Target, Cupin: MKATIKYFDKAQEYYFQEGCFITEVSNSSDDEGLSIVQARVEPGRTTAWHFLTESVERYVILEGCGEVELGKQEISRVKAGDVVIIPAGMLQRITNNGKQDLKFLAICSPRFKTESYREG

Starting nanobody, numbered sequentially along its chain: QVQLQESGGGLVQAGGSLRLSCAASGSTVSYLNLGWYRQAPGKLRELVAAITIDGDIHYADSVKGRFTISRDNAKNTVYLQMNSLKAEDTAVYYCNAVLFSSDGAKQYWGQGTQVTVSS

In silico complex, binder last:
Amino acid sequence: MKATIKYFDKAQEYYFQEGCFITEVSNSSDDEGLSIVQARVEPGRTTAWHFLTESVERYVILEGCGEVELGKQEISRVKAGDVVIIPAGMLQRITNNGKQDLKFLAICSPRFKTESYREG
Amino acid sequence: QVQLQESGGGLVQAGGSLRLSCAASGSTVSYLNLGWYRQAPGKLRELVAAITIDGDIHYADSVKGRFTISRDNAKNTVYLQMNSLKAEDTAVYYCNAVLFSSDGAKQYWGQGTQVTVSS
């Protein structure tokens, strides 16, 4: 792997079936160990229940507040600066119950591959 | 590889309707997350409607109830039915496709089609 810069480009944002908007920052075979995306969840929306088969996923909350559910029925509240660490195979979803966009980095190790994504 | 060609734009009076079409080639629409975006002068491009591989549909709040996204797998085409058009719907409308590969998501864009709503 060579030193490189991956520039954030909001124009590359797309809607993903999880129910949020994704901007990929880094996800390629150049770095198999880790991927980084920004996820954006609109006010009042809840992402679909899902899990990743092969990756630990970390949410690093950047803006807004959320209610996260991890394998359990109980809700945990998170805000900017908080980190949610989600083992491979664990069901997850997050709700934006605020009035502003909820934005977080989703950091997967090893890097995210679509075939790892499962609806739960 | 994936190529997208929009059609159906034009000039329409407020309250009127248009149907945009986006013909895809290089992949079947059933394997793509598809969307319609729009960009008005001086504004950022925004999502209008999306339909995912598994059939999940999302609309921007500003168009909910007036616009309908659909796909026709046999014609390899995605549509945007726009009803009750308003002046603020004036923009260039772009078709978008997302193809997921081993190297992440690849996005493909059409050339855009102008929609102008006169009052």

All structures and binding outcomes here are computed predictions, not measurements.

## Design 1

Should H58F + Q107Y be considered a downgrade from the starting nanobody?

Prediction: Yes, a downgrade. In CDR2, F58 still lies against target Y15 and reaches F21, but cannot make histidine's hydrogen bonds to target E42 and R45. In CDR3, Y107 keeps the glutamine's contacts. The lost bonds may explain the decline, though binder D103 also loses its salt bridge to target R111. The starting nanobody remains the working design.

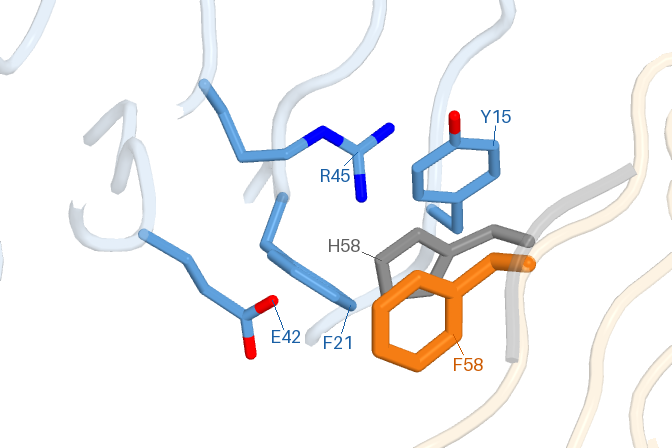
H58F beside target Y15, F21, E42 and R45, with the old side chain gray, the new one orange and target residues blue. The close-ups each come from a single predicted structure, whose polar contacts are dashed; some don't hold up in repeat predictions, and the text doesn't count them.

## Design 2

What is the impact of A50I + S102W + D103K on binding strength?

Prediction: It decreases sharply. Originally, A50 in CDR2 rests on target Y15, while S102 and D103 in CDR3 engage target R111 through a backbone hydrogen bond and a salt bridge. The variant cannot be placed reliably, so crowding and repulsion between lysine and arginine are only possible explanations.

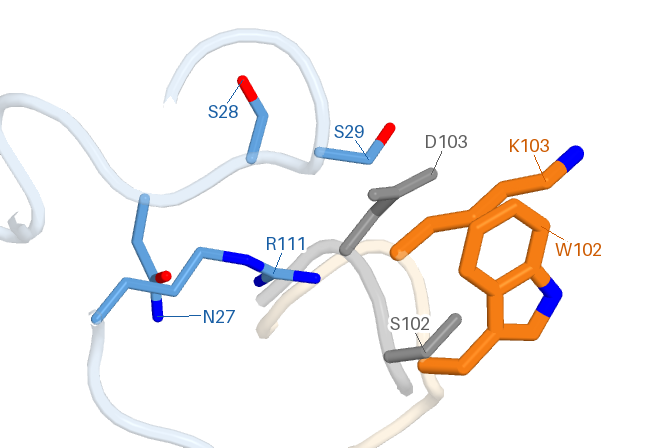
D103K and S102W laid onto the earlier pose, near target N27, S28, S29 and R111.

## Design 3

Is binding preserved, improved or reduced following N33D + G104M?

Prediction: Preserved. Position 33 in CDR1 gives up its hydrogen bond to target Q17. In CDR3, M104 settles against target E24, S26 and N27, where glycine made little contact, and forms a backbone hydrogen bond with N27. Loss and gain may cancel, and neither mutation is kept.

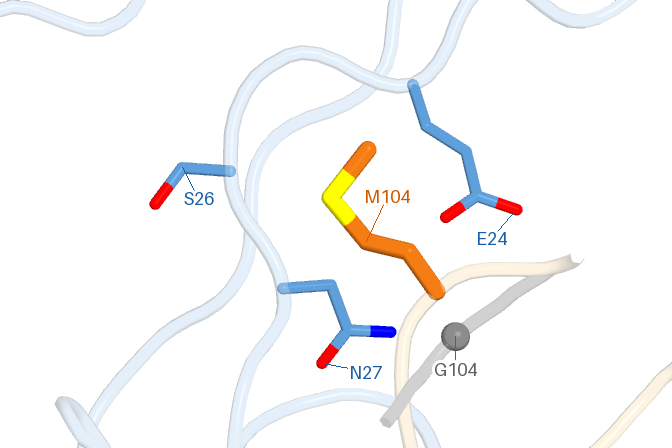
G104M beside target E24, S26 and N27.

## Design 4

Is T52E + A105L a downgrade from the working design?

Prediction: Yes, a downgrade. T52 in CDR2 touches target Y15 and Q17, whereas the longer, charged glutamate keeps only Q17. In CDR3, L105 stays against target Y14 but loses the backbone hydrogen bond to target E24. Either larger side chain could be disturbing a close fit.

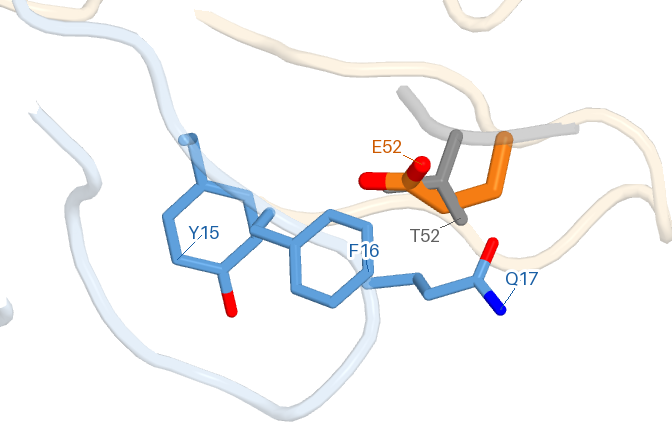
T52E beside target Y15, F16 and Q17.

## Design 5

How does D56T + D103E affect binding strength?

Prediction: It increases. In CDR2, T56 drops the aspartate's hydrogen bond to target Y15 and only grazes Q17. Binder E103 keeps the hydrogen bonds to target S29 but loses the salt bridge to R111. These contacts do not explain the gain. Both mutations enter the working design.

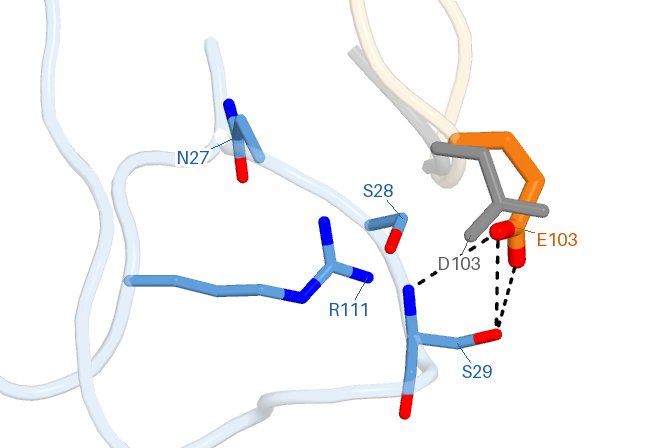
D103E near target N27, S28, S29 and R111.

## Design 6

Does F100S preserve, improve or reduce binding?

Prediction: Binding is greatly reduced. F100 in CDR3 lays its ring against target Y14, F16 and T114. Serine hydrogen-bonds to target T114 but reaches neither aromatic residue. This lone mutation suggests that a small polar group cannot replace the ring's broad nonpolar contact.

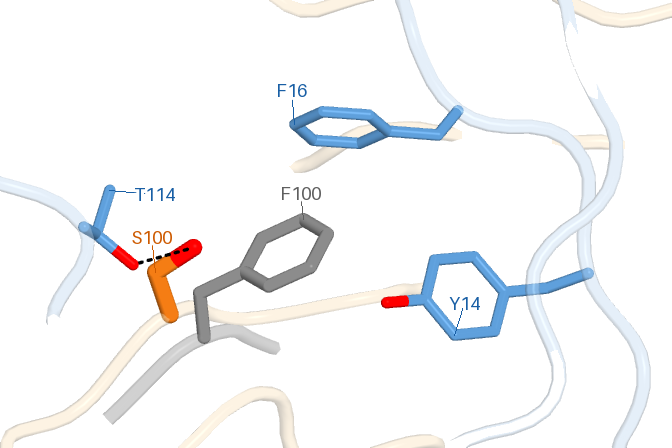
F100S beside target Y14, F16 and T114.

## Design 7

Should T52Y count as a downgrade?

Prediction: Yes, a large one. The tyrosine keeps contact with target Q17 but trades Y15 for F16. Nearby, binder A50 loses target Y15, and binder N33 and D54 lose target Q17. The ring seems too bulky for this site, displacing its neighbours.

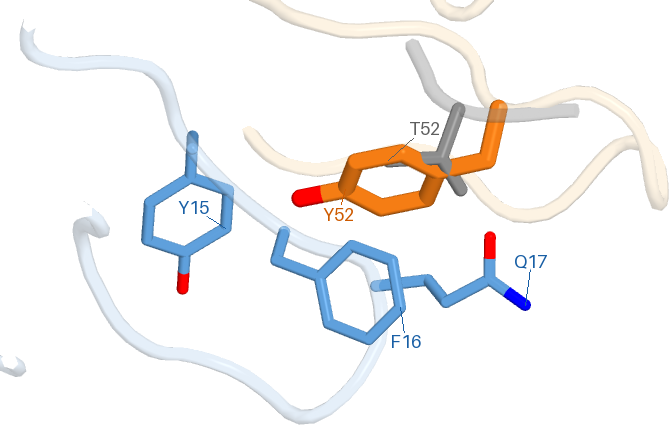
T52Y beside target Y15, F16 and Q17.

## Design 8

What does H58I + Q107H do to binding strength?

Prediction: It decreases. Like phenylalanine, I58 touches target Y15 and F21 but cannot hydrogen-bond to E42. Binder H107 holds target Q12 while losing the bond to the E13 backbone and the contact with Y14. Either mutation could be responsible, though both nonpolar replacements at 58 accompany a decline.

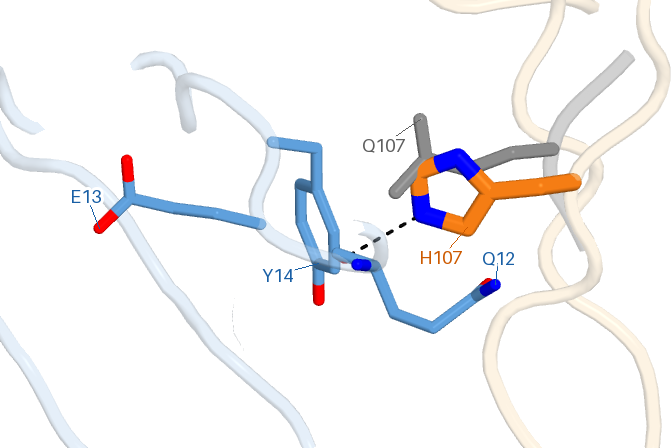
Q107H beside target Q12, E13 and Y14.

## Design 9

Is binding preserved, improved or reduced after A50K + S102A?

Prediction: Greatly reduced. The modelled complex is too uncertain to read contacts from. Binder S102 bonds to target R111 through its backbone, which alanine could also do. Suspicion therefore falls more on K50, a long, charged residue where a methyl group met target Y15.

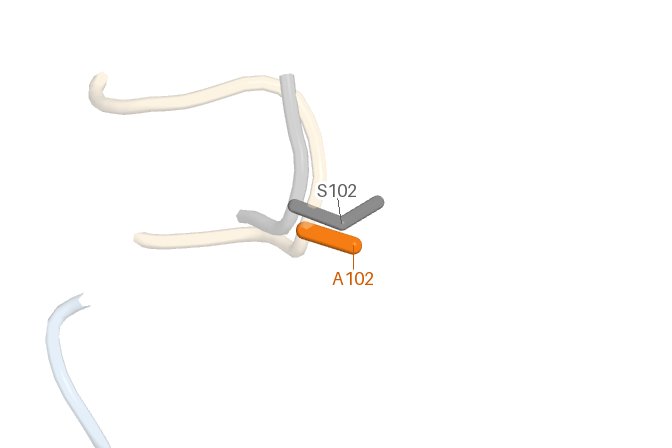
S102A laid onto the earlier pose, with no target residue close enough to draw.

## Design 10

Is N33V + T52N a step down from the working design?

Prediction: Yes, a large step. V33 cannot make the side-chain hydrogen bond to target Q17. Binder N52 bonds to that residue's backbone but leaves target Y15, and binder H58 loses its bond to target E42. Since design 3 tolerates losing the bond from position 33, that loss alone seems an unlikely cause.

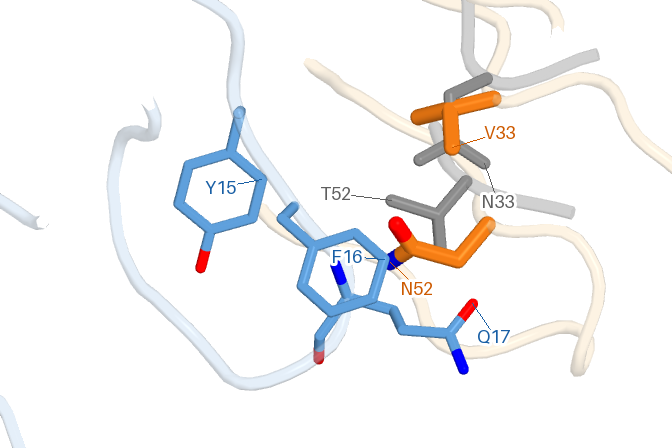
T52N and N33V near target Y15, F16 and Q17.

## Design 11

What is the impact of T52N + S102H on binding strength?

Prediction: It decreases sharply. H102 retains the backbone bond to target R111. Once more, N52 lacks threonine's contact with target Y15, and binder H58 loses its bond to target E42. The repetition points toward asparagine, which has no methyl group to offer the ring, although it is never tested alone.

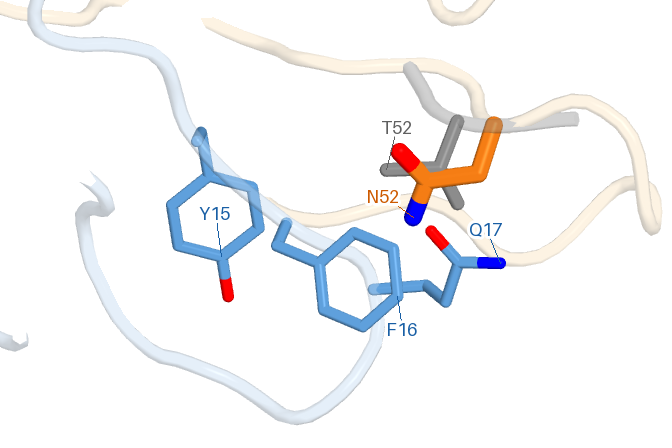
T52N beside target Y15, F16 and Q17.

## Design 12

Does T52L + E103S leave binding preserved, improved or reduced?

Prediction: Reduced. L52 maintains contact with target Y15 and Q17, but its binder neighbours A50 and D54 lose theirs. The short S103 gives up the hydrogen bonds to target S29, and binder S102 releases target R111. The cost could arise in either loop.

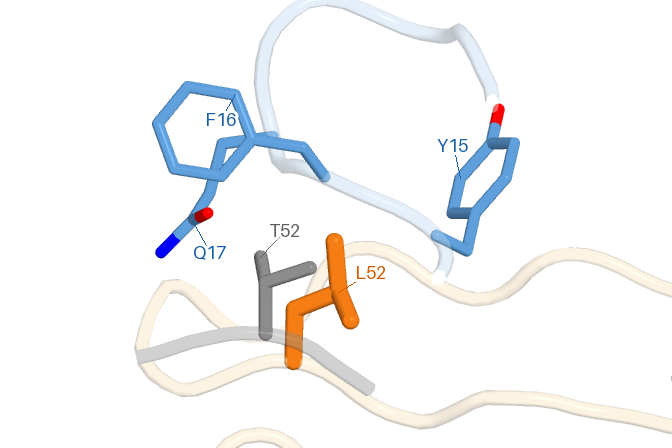
T52L beside target Y15, F16 and Q17.

## Design 13

Should H58Y be considered a downgrade?

Prediction: No, an upgrade. Y58 keeps the hydrogen bond to target E42 while spreading across Y15, F21, E42 and R45. The backbone of binder Y59 also gains a bond to target R45. Tyrosine probably suits this partly aromatic, partly charged patch because it offers both a ring and a hydroxyl. The gain comes despite binder N33 losing its bond to target Q17, and H58Y joins the working design.

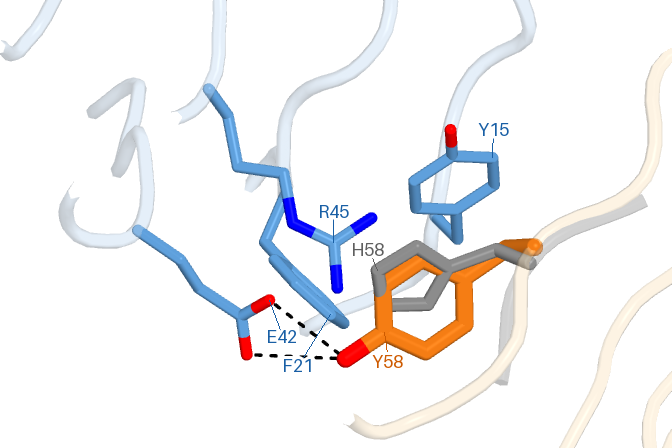
H58Y beside target Y15, F21, E42 and R45.

## Design 14

How does A50L + A105K change binding strength?

Prediction: It decreases sharply. L50 makes fuller contact with target Y15, but binder T52 loses its own. K105 exchanges the backbone bond to target E24 for bonds to Q12, while binder V98 leaves target Y14. The larger side chains appear to win contacts at their neighbours' expense.

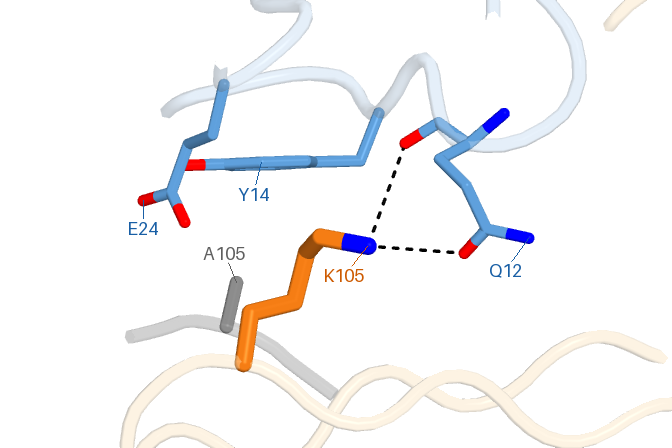
A105K near target Q12, Y14 and E24.

## Design 15

Is binding preserved, improved or reduced following D54T + S101T + E103D?

Prediction: Improved. In CDR2, T54 still touches target Q17 and removes a negative charge near target E119, plausibly easing repulsion. Binder N33 regains its bond to target Q17. In CDR3, T101 makes no lasting contact and D103 keeps the bonds to target S29. No mutation can be credited alone, and all three are carried forward.

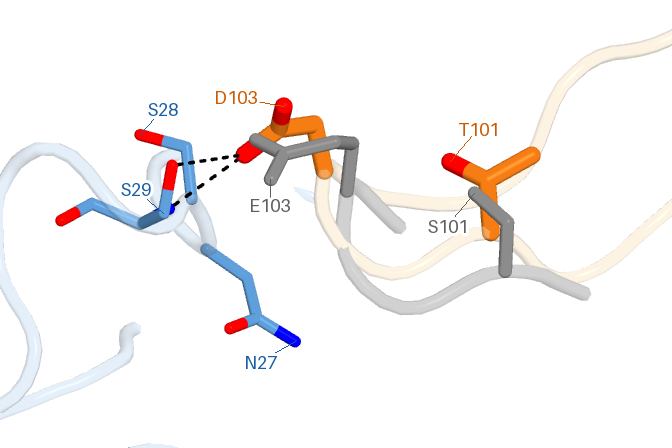
E103D and S101T, shown with target N27, S28 and S29.

## Design 16

Is N33Y + S102H + D103E a downgrade from the working design?

Prediction: Yes, a large one. Y33 presses against target F16 and Q17 and still hydrogen-bonds to Q17, but loses asparagine's bond to the target Y15 backbone. Binder T54 also leaves target Q17. H102 and E103 keep the existing bonds, so bulk at 33 is a plausible but unproven cause.

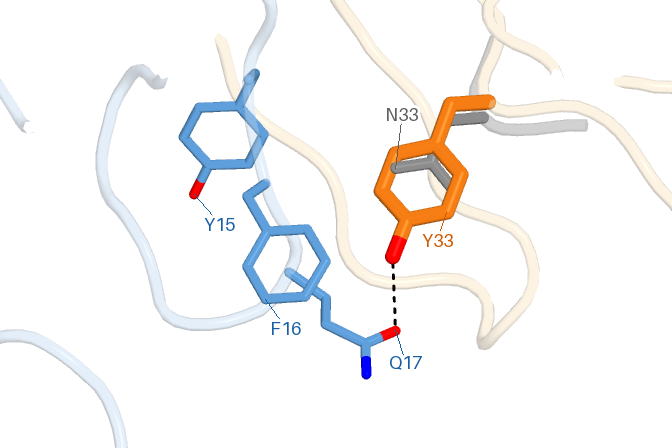
N33Y beside target Y15, F16 and Q17.

## Design 17

What effect does Q107N have on binding strength?

Prediction: It is essentially unaffected. The shorter amide still bonds to the backbone of target Q12 but no longer to E13, and binder F100 loses touch with target T114. Those contacts seem to contribute little. The working design keeps Q107.

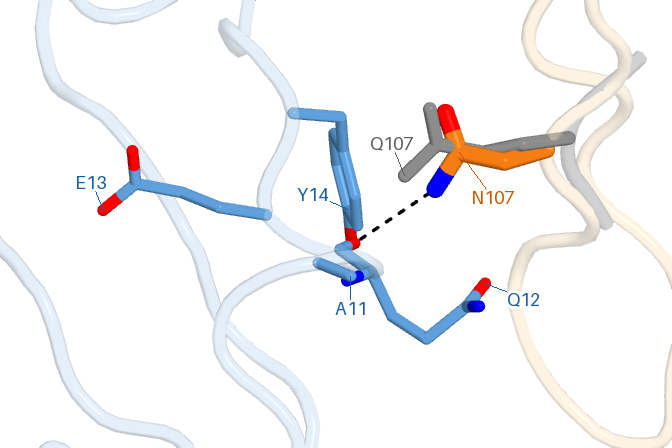
Q107N near target A11, Q12, E13 and Y14.

## Design 18

Does V29I + K106E + Q107N preserve, improve or reduce binding?

Prediction: Binding is preserved. Positions 29 in CDR1 and 106 in CDR3 have no stable contact with the target before or after, which may be why even a charge reversal is tolerated. N107 again bonds only to target Q12. The working design is unchanged.

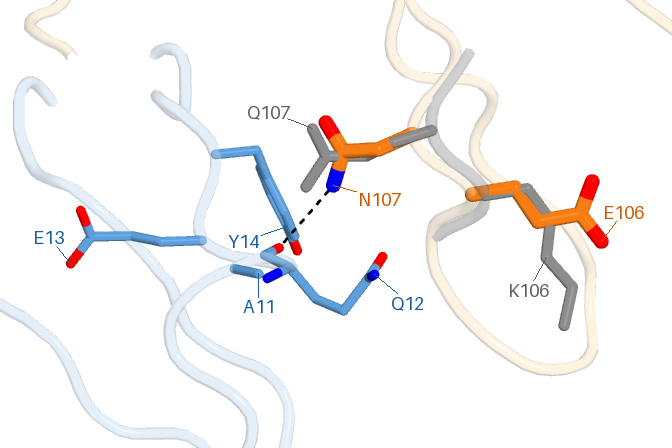
Q107N and K106E, shown with target A11, Q12, E13 and Y14.

## Design 19

Should I53Q + T56R + Y58E count as a downgrade?

Prediction: Yes, a downgrade. In CDR2, position 53 remains peripheral, and R56 swaps contact with target Q17 for a bond to the E18 backbone. Binder E58 forms a salt bridge with target R45, but loses F21 and puts a like charge beside E42, formerly a hydrogen-bond partner. Those costs may outweigh the salt bridge.

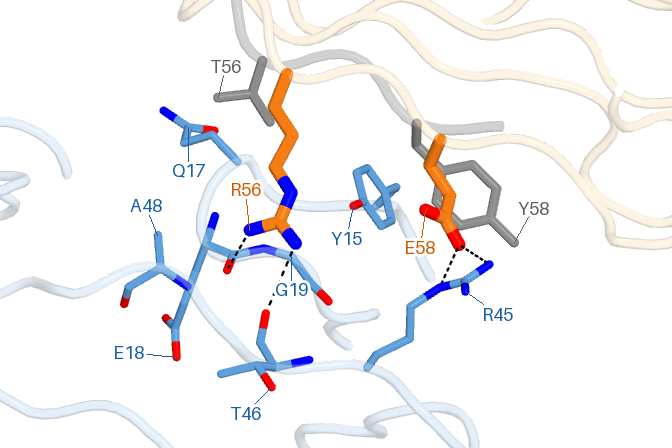
Y58E and T56R near target Y15, Q17, E18 and R45.

## Which design ranks highest?

Design 15 does, with predicted binding far better than the starting nanobody's. It carries D54T + D56T + H58Y + S101T, position 103 having returned to aspartate.

Final sequence: QVQLQESGGGLVQAGGSLRLSCAASGSTVSYLNLGWYRQAPGKLRELVAAITITGTIYYADSVKGRFTISRDNAKNTVYLQMNSLKAEDTAVYYCNAVLFTSDGAKQYWGQGTQVTVSS

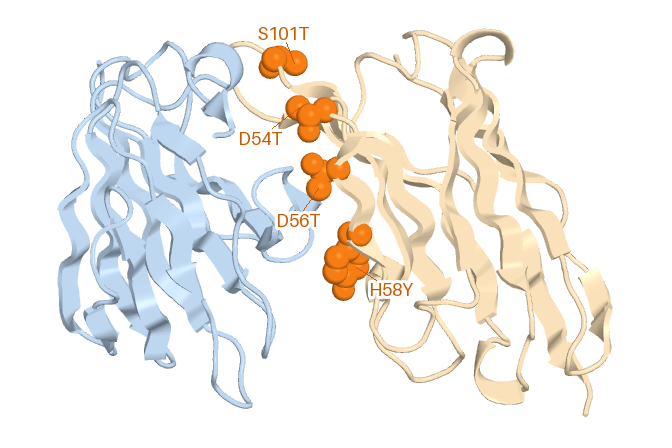
The final complex, with the target pale blue, the binder pale orange and side chains that differ from the start as orange spheres.

## What does this target want from a binder?

The predictions favor aromatic rings at two binder positions, each supported by a lone mutation. F100 covers target Y14 and F16, while Y58 covers target Y15 and F21 and hydrogen-bonds to E42. The binder's framework assists, with L47 against target Y15 and F21, and D61 paired with target R45.

Around target Y15 and Q17, they favor compact, uncharged binder residues: alanine at 50, asparagine at 33, and threonine at 52, 54 and 56. In CDR3, they favor aspartate or glutamate at 103 to bond with target S29, and the small S102 and A105, whose backbones bond to target R111 and E24. Most of these preferences rest on combined mutations and are less certain.

The predictions argue against enlarging positions 50 or 105, replacing T52, removing the ring at 100, or giving up the bond from position 58 to target E42. A new contact tends to be a poor trade when it displaces those around it.